The starting design is an antibody Fv that sits against an acidic face of thiol reductase thioredoxin from Halobacteriales. All structures and binding effects described here are computed predictions rather than measurements.

Target sequence: MSVSLMDFHADWCGPCKTQDPILDELKNDWGDRFDLEKVNVDEEQDVANEYQVRSLPTLIVENDDGVVERFVGVTQREDIEDALERAGA

Starting design: VH: EVKLVESGGGLVQPGGSRKLSCAASGFTFRRYVMAWVRQAPGKGPEWVAFILRILGITYYADTVTGRFTISRENAKNTLYLEMSSLRSEDTAMYYCARRGPGDTWGKILDYWGQGTSVTVSS VL: DVVMTQTPLSLPVSLGDQASISCRSSQSLVTSTGNTFLHWYLQKPGQSPKLLIYKVSNRFSGVPDRFSGSGSGTDFTLKISRVEAEDLGVYFCSQSSQNPPTFGGGTKLEIK

Backbone model:
């Protein structure tokens, strides 16, 4: 089961700066158990629109079966970890 | 280890139809926007179509809109191009390509297959 | 669509020469984030294009350091400091700053 965490962000997004260290620590601790994908909404508007991202930051946990969880706003590590476990990471 | 292998090309009469396939391996196919790009003999490449990841939203070059349909089957790691109402100017090598993410790679078409040739008879 | 214009169309060289290829875009390639998505490919005879340089100046994995890219805005250059036989083929610039992505017409690097 391939698991990914998508981080939709932009350079102008202040709260995204708060989210970044949380994701960095999570990726460092979990390693290859999931893939961290950073999507700049100003550069990949088509992908952001496909996932219906309307505010930032938005996190999406996805596996081979589809979207498992969506978080809008700064999201704490524990909630992200629970979603990753449910996705099969 | 990324591989993209096109098939389904050949000789077609004007006004005819053809369906191309691209088998993908060595990467998580569902995570990538996929493209078809064509190259007429002696010319630069021309983007033909994109297909997005989960809803399969599609974008087409003006030169093919209404005649070509891009599609994907994520469970089979396969990309398709259905071509209809073919014209002599559609004669080209057709490549399957993967679009890299914008943040790091600038949405570059980073890996291309070897291509499959479509010739619309003169 | 952004038009990409390459010069020269053909560039005959001797092995060991420096080569320089120009690419000009019809519009600025600077995105709203300040990035410039201008890329270079090499297509050897009978092969598909292979990525050489992405985002103006970054060498793709396995690309020798004799290849360098530069430029800004609308004017870009690919340089090869010492041409080797494996460098012969057709070079394409491309942009992905705006949809649709577009490509130059190519520059053929060939032996004199």
């Amino acid at each position: 089961m391939s698991v990914s965490l998508m981080d939709f962000h932009a350079d102008w997004c202040g709260p995204c700066k708060t989210q970044d260290p949380i994701l960095d620590e999570l990726k460092n601790d979990w390693g290859d158990r999931f893939d961290l994908e950073k999507v700049n909404v100003d550069e990949e508007q088509d992908v952001a629109n496909e996932y219906q991202v309307r505010s930032l930051p938005t996190l999406i946990v996805e596996n081979d079966d589809g979207v498992v969880e969506r978080f809008v706003g700064v999201t704490q590590r524990e909630d992200i970890e629970d979603a990753l476990e449910r996705a099969g990471a | 280890e990324v591989k993209l292998v096109e098939s389904g090309g050949g000789l077609v009469q004007p006004g005819g139809s053809r369906k191309l396939s691209c088998a993908a391996s060595g990467f998580t196919f569902r995570r990538y926007v996929m493209a078809w790009v064509r190259q007429a003999p002696g010319k630069g490449p021309e983007w033909v179509a994109f297909i997005l990841r989960i809803l399969g939203i599609t974008y087409y070059a003006d030169t093919v809109t209404g005649r070509f349909t891009i599609s994907r089957e994520n469970a089979k790691n396969t990309l398709y191009l259905e071509m209809s109402s073919l014209r002599s100017e559609d004669t080209a090598m057709y490549y399957c390509a993967r679009r890299g993410p914008g943040d790091t790679w600038g949405k570059i078409l980073d890996y291309w297959g070897q291509g499959t040739s479509v010739t619309v008879s003169s | 669509d952004v038009v990409m214009t390459q010069t020269p169309l053909s560039l005959p060289v001797s092995l060991g020469d420096q080569a320089s290829i120009s690419c000009r875009s019809s519009q600025s390639l600077v995105t709203s984030t300040g990035n410039t998505f201008l890329h270079w490919y090499l297509q050897k005879p009978g092969q598909s294009p292979k990525l050489l340089i992405y985002k103006v100046s970054n060498r793709f994995s396995g690309v020798p350091d004799r290849f360098s890219g530069s430029g800004s805005g609308t004017d870009f250059t690919l340089k090869i400091s010492r041409v080797e036989a494996e460098d012969l083929g057709v070079y394409f610039c491309s942009q992905s700053s705006q949809n649709p992505p577009t490509f130059g017409g190519g520059t053929k690097l060939e032996i004199k």

Binder residues carry H: for the heavy chain or L: for the light, and target residues have no prefix. Numbering runs sequentially along each chain.

CDR-H1 lies over the target's strands and neighboring loops, with H:Arg30 and H:Arg31 meeting carboxylates. CDR-H2 rests on the helix bearing Asp46, Glu50 and Tyr51, while CDR-H3 and CDR-L1 gather around the loop holding Glu43 and Glu44. Each trial is compared with the parent, the best design up to that point.

Do H:Arg30 to Tyr and H:Arg99 to Lys make this a better binder?

Prediction: No, a much worse one. In the parent, H:Arg30 forms salt bridges with Glu62 and Asp64, and H:Arg99 with Glu44 and Asp46. The variant has no reliable docked position. Tyrosine gives up the charge, while lysine keeps it but lacks arginine's reach and forked tip, so either edit could be responsible.

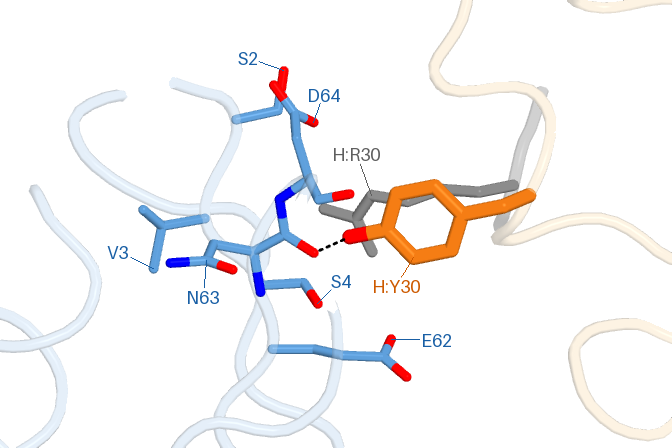
H:Arg30 to Tyr near Ser2, Glu62 and Asp64, with the old side chain gray, the new one orange and target residues blue. Throughout, dashed lines are the polar contacts of just the one model drawn; some don't hold up in repeat predictions, and the text doesn't count them.

Do H:Gly102 to Tyr and L:Thr33 to Ser render the binder less effective?

Prediction: Yes, far less effective. The backbone of H:Gly102 in CDR-H3 hydrogen-bonds to Glu44, and L:Thr33 in CDR-L1 to Glu43. No convincing complex emerges after the edits. Serine retains a hydroxyl, but a large ring may not fit where glycine approaches the target.

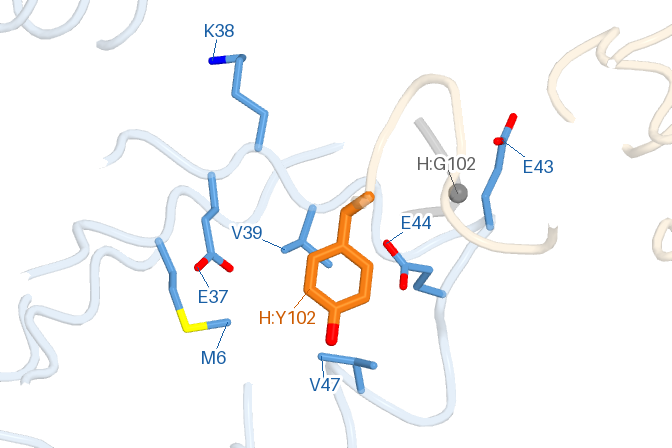
H:Gly102 to Tyr, laid onto the parent's pose, near Glu43, Glu44 and Val47.

What would you expect from H:Ile54 to Glu together with L:Thr33 to Ser?

Prediction: Roughly unchanged binding, so the parent stays. H:Glu54 keeps the backbone hydrogen bond to Glu50, though it loses isoleucine's packing against Glu50 and Tyr51 and brings a like charge near Glu62. L:Ser33 still bonds to Glu43. That tolerance suggests the tyrosine was the trouble in the previous trial.

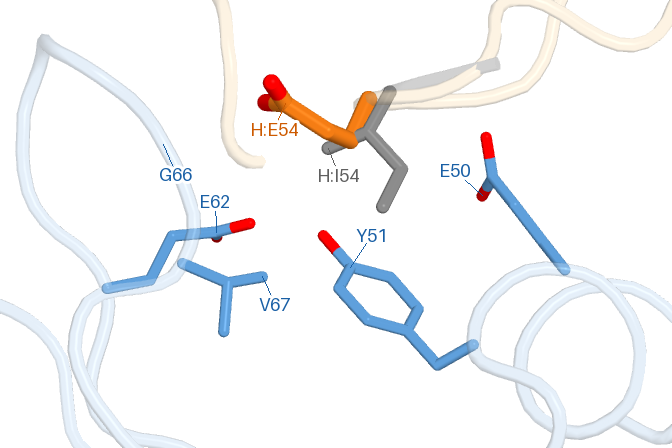
H:Ile54 to Glu near Glu50, Tyr51 and Glu62.

Is the variant with H:Leu55 to Met and H:Arg99 to Ala a stronger binder than the parent?

Prediction: No, much weaker. H:Leu55 in CDR-H2 rests against Glu50 and bonds to it through the backbone, which methionine could plausibly do too. Alanine cannot replace the salt bridges to Glu44 and Asp46, the likelier reason that the model cannot place this variant with confidence.

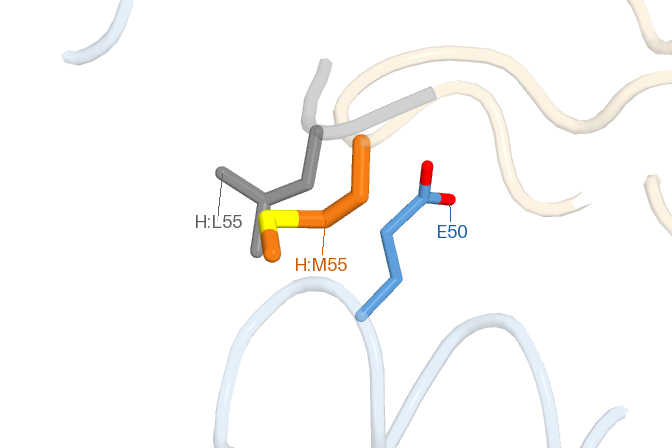
H:Leu55 to Met beside Glu50.

Does combining H:Arg31 to Pro with H:Leu55 to Ala hurt or help binding?

Prediction: It hurts badly. H:Arg31 pairs with Asp35 and Glu37 on a target strand. Proline removes that charge and constrains the backbone, while alanine leaves little side chain to cover Glu50. The binding position becomes uncertain, and the two effects cannot be separated.

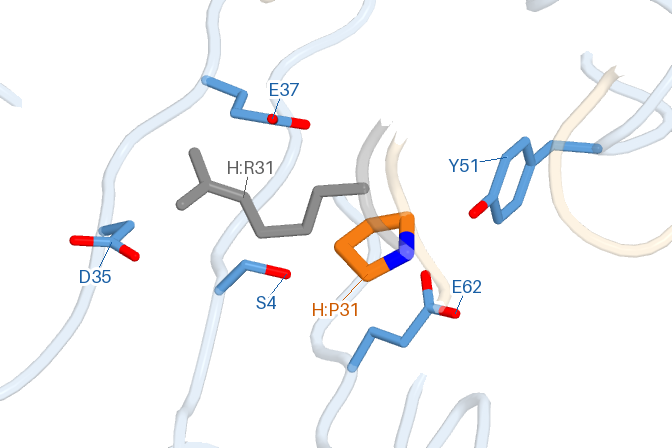
H:Arg31 to Pro near Asp35 and Glu37.

Do H:Arg53 to Asn and L:Phe37 to Leu improve the binder?

Prediction: No, they make it worse. H:Arg53 extends from CDR-H2 over Met6 and Tyr51 and pairs with Glu37 and Glu62, while L:Phe37 leans on Glu43. No dependable pose remains. Asparagine is probably too short, as well as uncharged, to do arginine's job, though losing the phenyl ring may also matter.

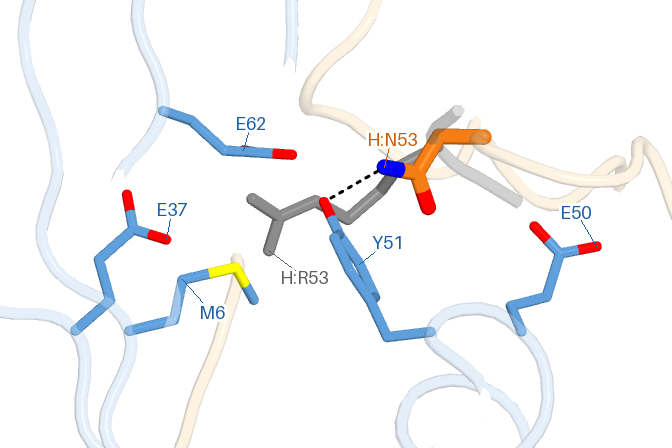
H:Arg53 to Asn near Met6, Glu37, Tyr51 and Glu62.

Do H:Ile54 to Met and L:Gln98 to His leave the binder less effective?

Prediction: No, far more effective, and this variant becomes the parent. H:Met54 keeps the backbone bond to Glu50 but loses isoleucine's packing on the helix. In CDR-L3, neither L:Gln98 nor L:His98 touches the target consistently. These contacts do not explain the gain, and neither edit can be credited alone.

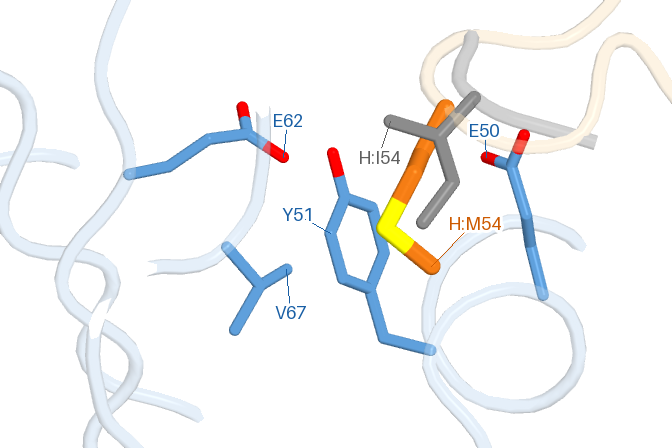
H:Ile54 to Met near Glu50, Tyr51 and Glu62.

What would you expect if H:Thr28 to Tyr and H:Gly102 to Arg were applied?

Prediction: Much weaker binding, most likely. H:Thr28 in CDR-H1 only grazes Ser2, whereas H:Gly102 holds Glu44 through its backbone. The variant finds no settled position. Arginine might seem suited to an acidic loop, but the similar result with H:Tyr102 suggests that bulk is unwelcome here whatever its charge.

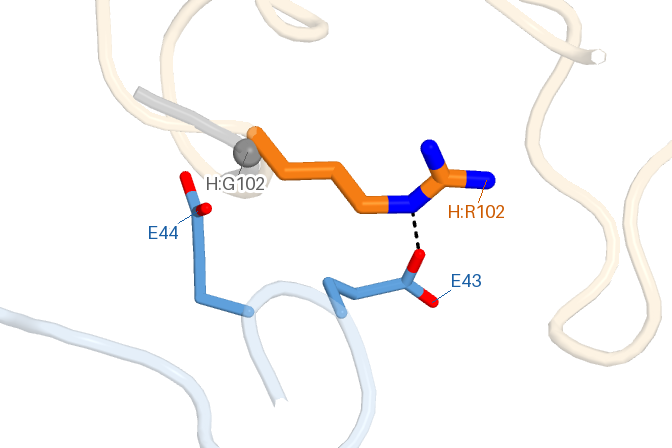
H:Gly102 to Arg near Glu43 and Glu44.

Does the variant with H:Gly56 to Asn and H:Arg99 to Leu bind more strongly than the parent?

Prediction: No, far more weakly, with no trustworthy pose. Leucine offers only hydrocarbon to Glu44 and Asp46, where arginine supplied a countercharge. Asparagine could also disturb the CDR-H2 backbone where H:Gly56 hydrogen-bonds to Glu50.

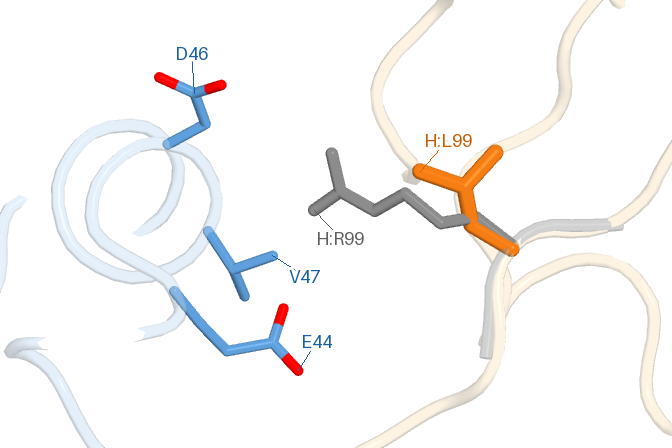
H:Arg99 to Leu near Glu44, Asp46 and Val47.

Does pairing L:Thr33 to Lys with L:Phe37 to His hurt or help?

Prediction: Neither, and the parent is retained. L:Lys33 trades threonine's hydrogen bond to Glu43 for a salt bridge with Asp11, and L:His37 bonds to Glu43 where phenylalanine simply rested against it. Meanwhile H:Lys107 loses its hold on Glu43, so gains and losses may cancel.

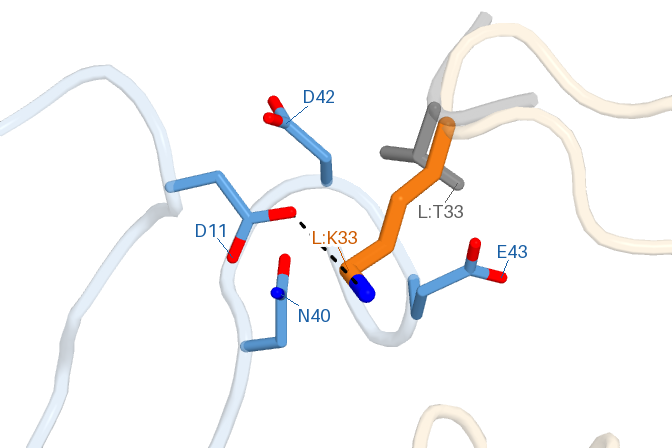
L:Thr33 to Lys near Asp11, Asn40 and Glu43.

Do H:Arg30 to Thr and H:Arg31 to Gln make a better binder?

Prediction: No, a far worse one. The salt bridges from CDR-H1 to Asp35, Glu37, Glu62 and Asp64 disappear, as do the parent's hydrogen bonds from H:Arg30 to Ser2 and Ser4. Both replacements merely brush the target. New hydrogen bonds from H:Thr28 to Ser2 and H:Arg53 to Tyr51 do not compensate, suggesting that this patch needs charge as well as polarity.

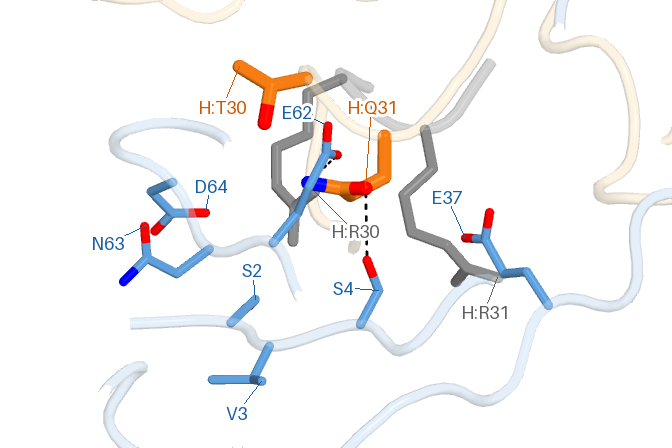
H:Arg30 to Thr and H:Arg31 to Gln near Ser2, Glu37, Glu62 and Asp64.

Do H:Arg30 to Thr and H:Asp103 to Ile make the binder less effective?

Prediction: Yes, much less. H:Asp103 in CDR-H3 hydrogen-bonds to His9 and lies against Asn40, but sits near the like charge of Glu43. Isoleucine would remove both that repulsion and the bond to His9. With the H:Arg30 salt bridges also forfeited and no clear pose, its own effect is unknown.

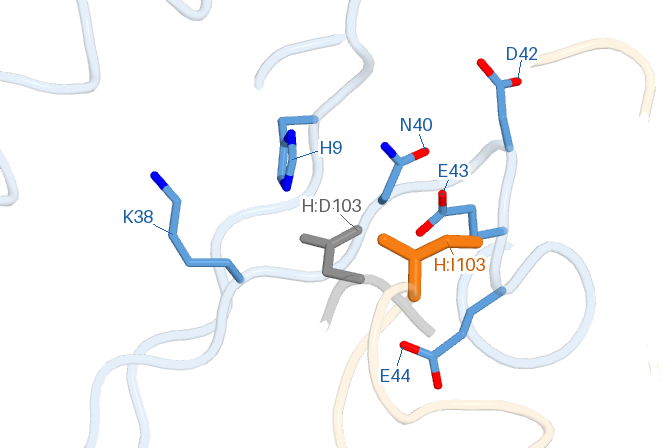
H:Asp103 to Ile, laid onto the parent's pose, near His9, Asn40 and Glu43.

What would you expect from H:Lys107 to Val with L:Asn35 to Tyr?

Prediction: Weaker binding. H:Lys107 in CDR-H3 lies along Glu43 and Glu44 and bonds to the Glu43 backbone, whereas valine hardly reaches Glu43. L:Tyr35 swaps asparagine's bond to Glu43 for bonds to Asp11 and Asn40. Farther away, H:Arg53 loses Met6 and Glu62, and H:Gly56 releases Glu50, hinting that the whole binder shifts.

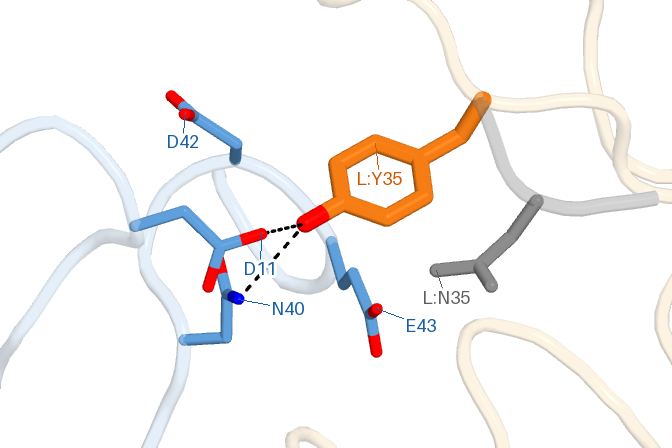
L:Asn35 to Tyr near Asp11, Asn40, Asp42 and Glu43.

Is the variant with H:Lys107 to Glu and L:Phe37 to Tyr stronger than the parent?

Prediction: No, much weaker, and its placement is unresolved. Reversing the lysine's charge beside Glu43 and Glu44 probably creates repulsion. Tyrosine only adds a hydroxyl to the ring that meets Glu43, but its contribution is not isolated.

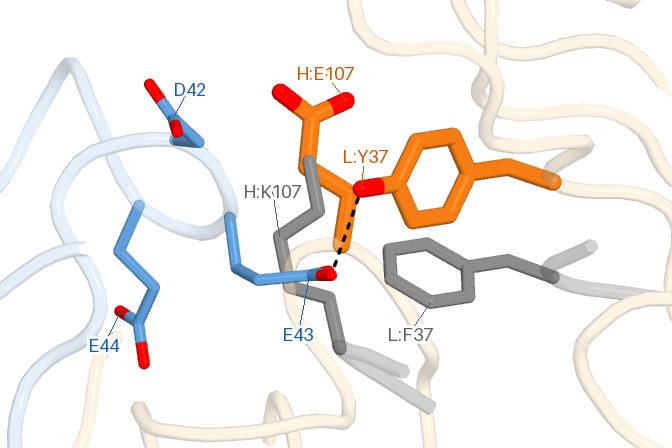
H:Lys107 to Glu and L:Phe37 to Tyr near Asp42, Glu43 and Glu44.

Does H:Arg30 to Phe with H:Leu52 to Met hurt or help binding?

Prediction: It hurts greatly. H:Met52 preserves leucine's packing against Asp46 and Glu50. H:Phe30 lies against Glu62, Asn63 and Asp64 but forms none of arginine's salt bridges or hydrogen bonds, and neighboring H:Arg31 loses Glu37. Covering these carboxylates appears to be a poor substitute for pairing with them.

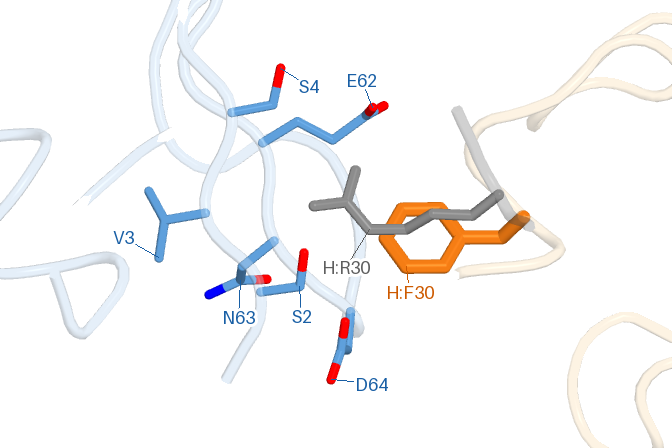
H:Arg30 to Phe near Glu62, Asn63 and Asp64.

Do H:Tyr59 to Phe and H:Ile108 to Val make this a better binder?

Prediction: Yes, and the variant becomes the parent. H:Phe59 in CDR-H2 rests on Asp46 as tyrosine did, so the hydroxyl seems dispensable. Neither H:Ile108 nor H:Val108 in CDR-H3 makes lasting contact with the target, and H:Lys107 loses its packing against Glu43. The contacts leave the improvement unexplained, and the credit belongs to the pair.

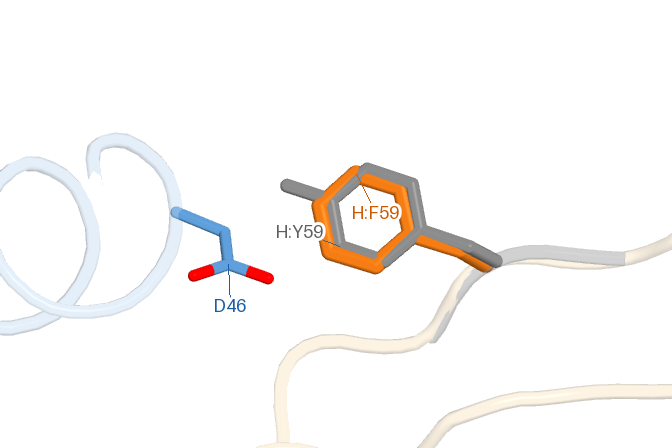
H:Tyr59 to Phe beside Asp46.

Do H:Arg30 to Tyr and H:Arg31 to Leu render the binder less effective?

Prediction: Yes, by a wide margin. Neither replacement can form the arginines' salt bridges to Asp35, Glu37, Glu62 and Asp64, and no credible complex results. As with the polar replacements, losing positive charge is the probable cause.

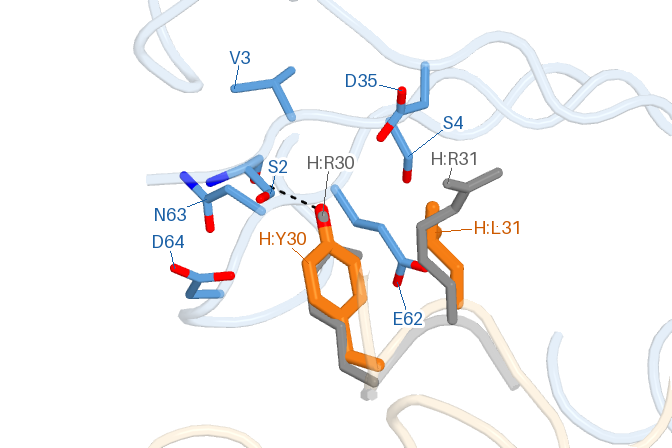
H:Arg30 to Tyr and H:Arg31 to Leu near Asp35, Glu62 and Asp64.

What would you expect if H:Leu52 to Gln and H:Arg99 to Phe were applied?

Prediction: Much weaker binding, with no well-defined pose. Glutamine puts a polar group where leucine fits against Asp46 and Glu50, and phenylalanine cannot pair with Glu44 or Asp46. Every variant lacking H:Arg99 fares poorly, which points to that residue, although each also carries another edit.

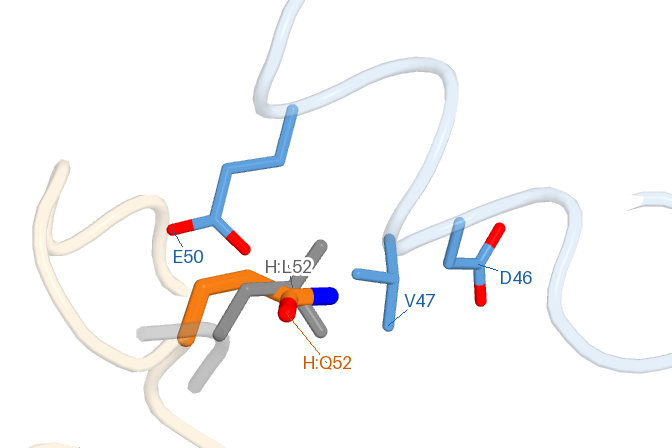
H:Leu52 to Gln near Asp46, Val47 and Glu50.

The best design overall carries H:Ile54 to Met, L:Gln98 to His, H:Tyr59 to Phe and H:Ile108 to Val. It is predicted to bind far better than the start, with a confidently modelled interface in which H:Met54 now rests against Glu62.

Final design: VH: EVKLVESGGGLVQPGGSRKLSCAASGFTFRRYVMAWVRQAPGKGPEWVAFILRMLGITFYADTVTGRFTISRENAKNTLYLEMSSLRSEDTAMYYCARRGPGDTWGKVLDYWGQGTSVTVSS VL: DVVMTQTPLSLPVSLGDQASISCRSSQSLVTSTGNTFLHWYLQKPGQSPKLLIYKVSNRFSGVPDRFSGSGSGTDFTLKISRVEAEDLGVYFCSQSSHNPPTFGGGTKLEIK

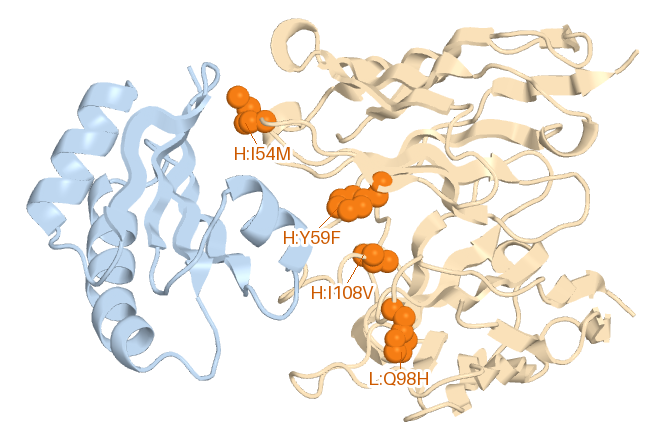
The whole final complex, with the target pale blue, the binder pale orange and side chains that differ from the start as orange spheres.

What does this target want from a binder?

Above all, the predictions favor long, positively charged side chains facing its carboxylates: H:Arg30 for Glu62 and Asp64, H:Arg31 for Asp35 and Glu37, H:Arg53 for Glu37 and Glu62, H:Arg99 for Glu44 and Asp46, and H:Lys107 beside Glu43 and Glu44. Along the helix, they favor hydrophobic packing from H:Leu52, H:Leu55, H:Ile57 and H:Phe59, with backbone hydrogen bonds from CDR-H2 to Glu50. H:Gly102 seems best left without a side chain, and CDR-L1 suits residues able to hydrogen-bond to Glu43, with some latitude at L:Thr33.

The predictions argue against neutral replacements for the arginines, lysine in place of H:Arg99, bulk in place of H:Gly102 and an acid in place of H:Lys107. Since all edits come in pairs, these single-position preferences are inferences. The predicted gains come from modest edits that leave the salt bridges intact.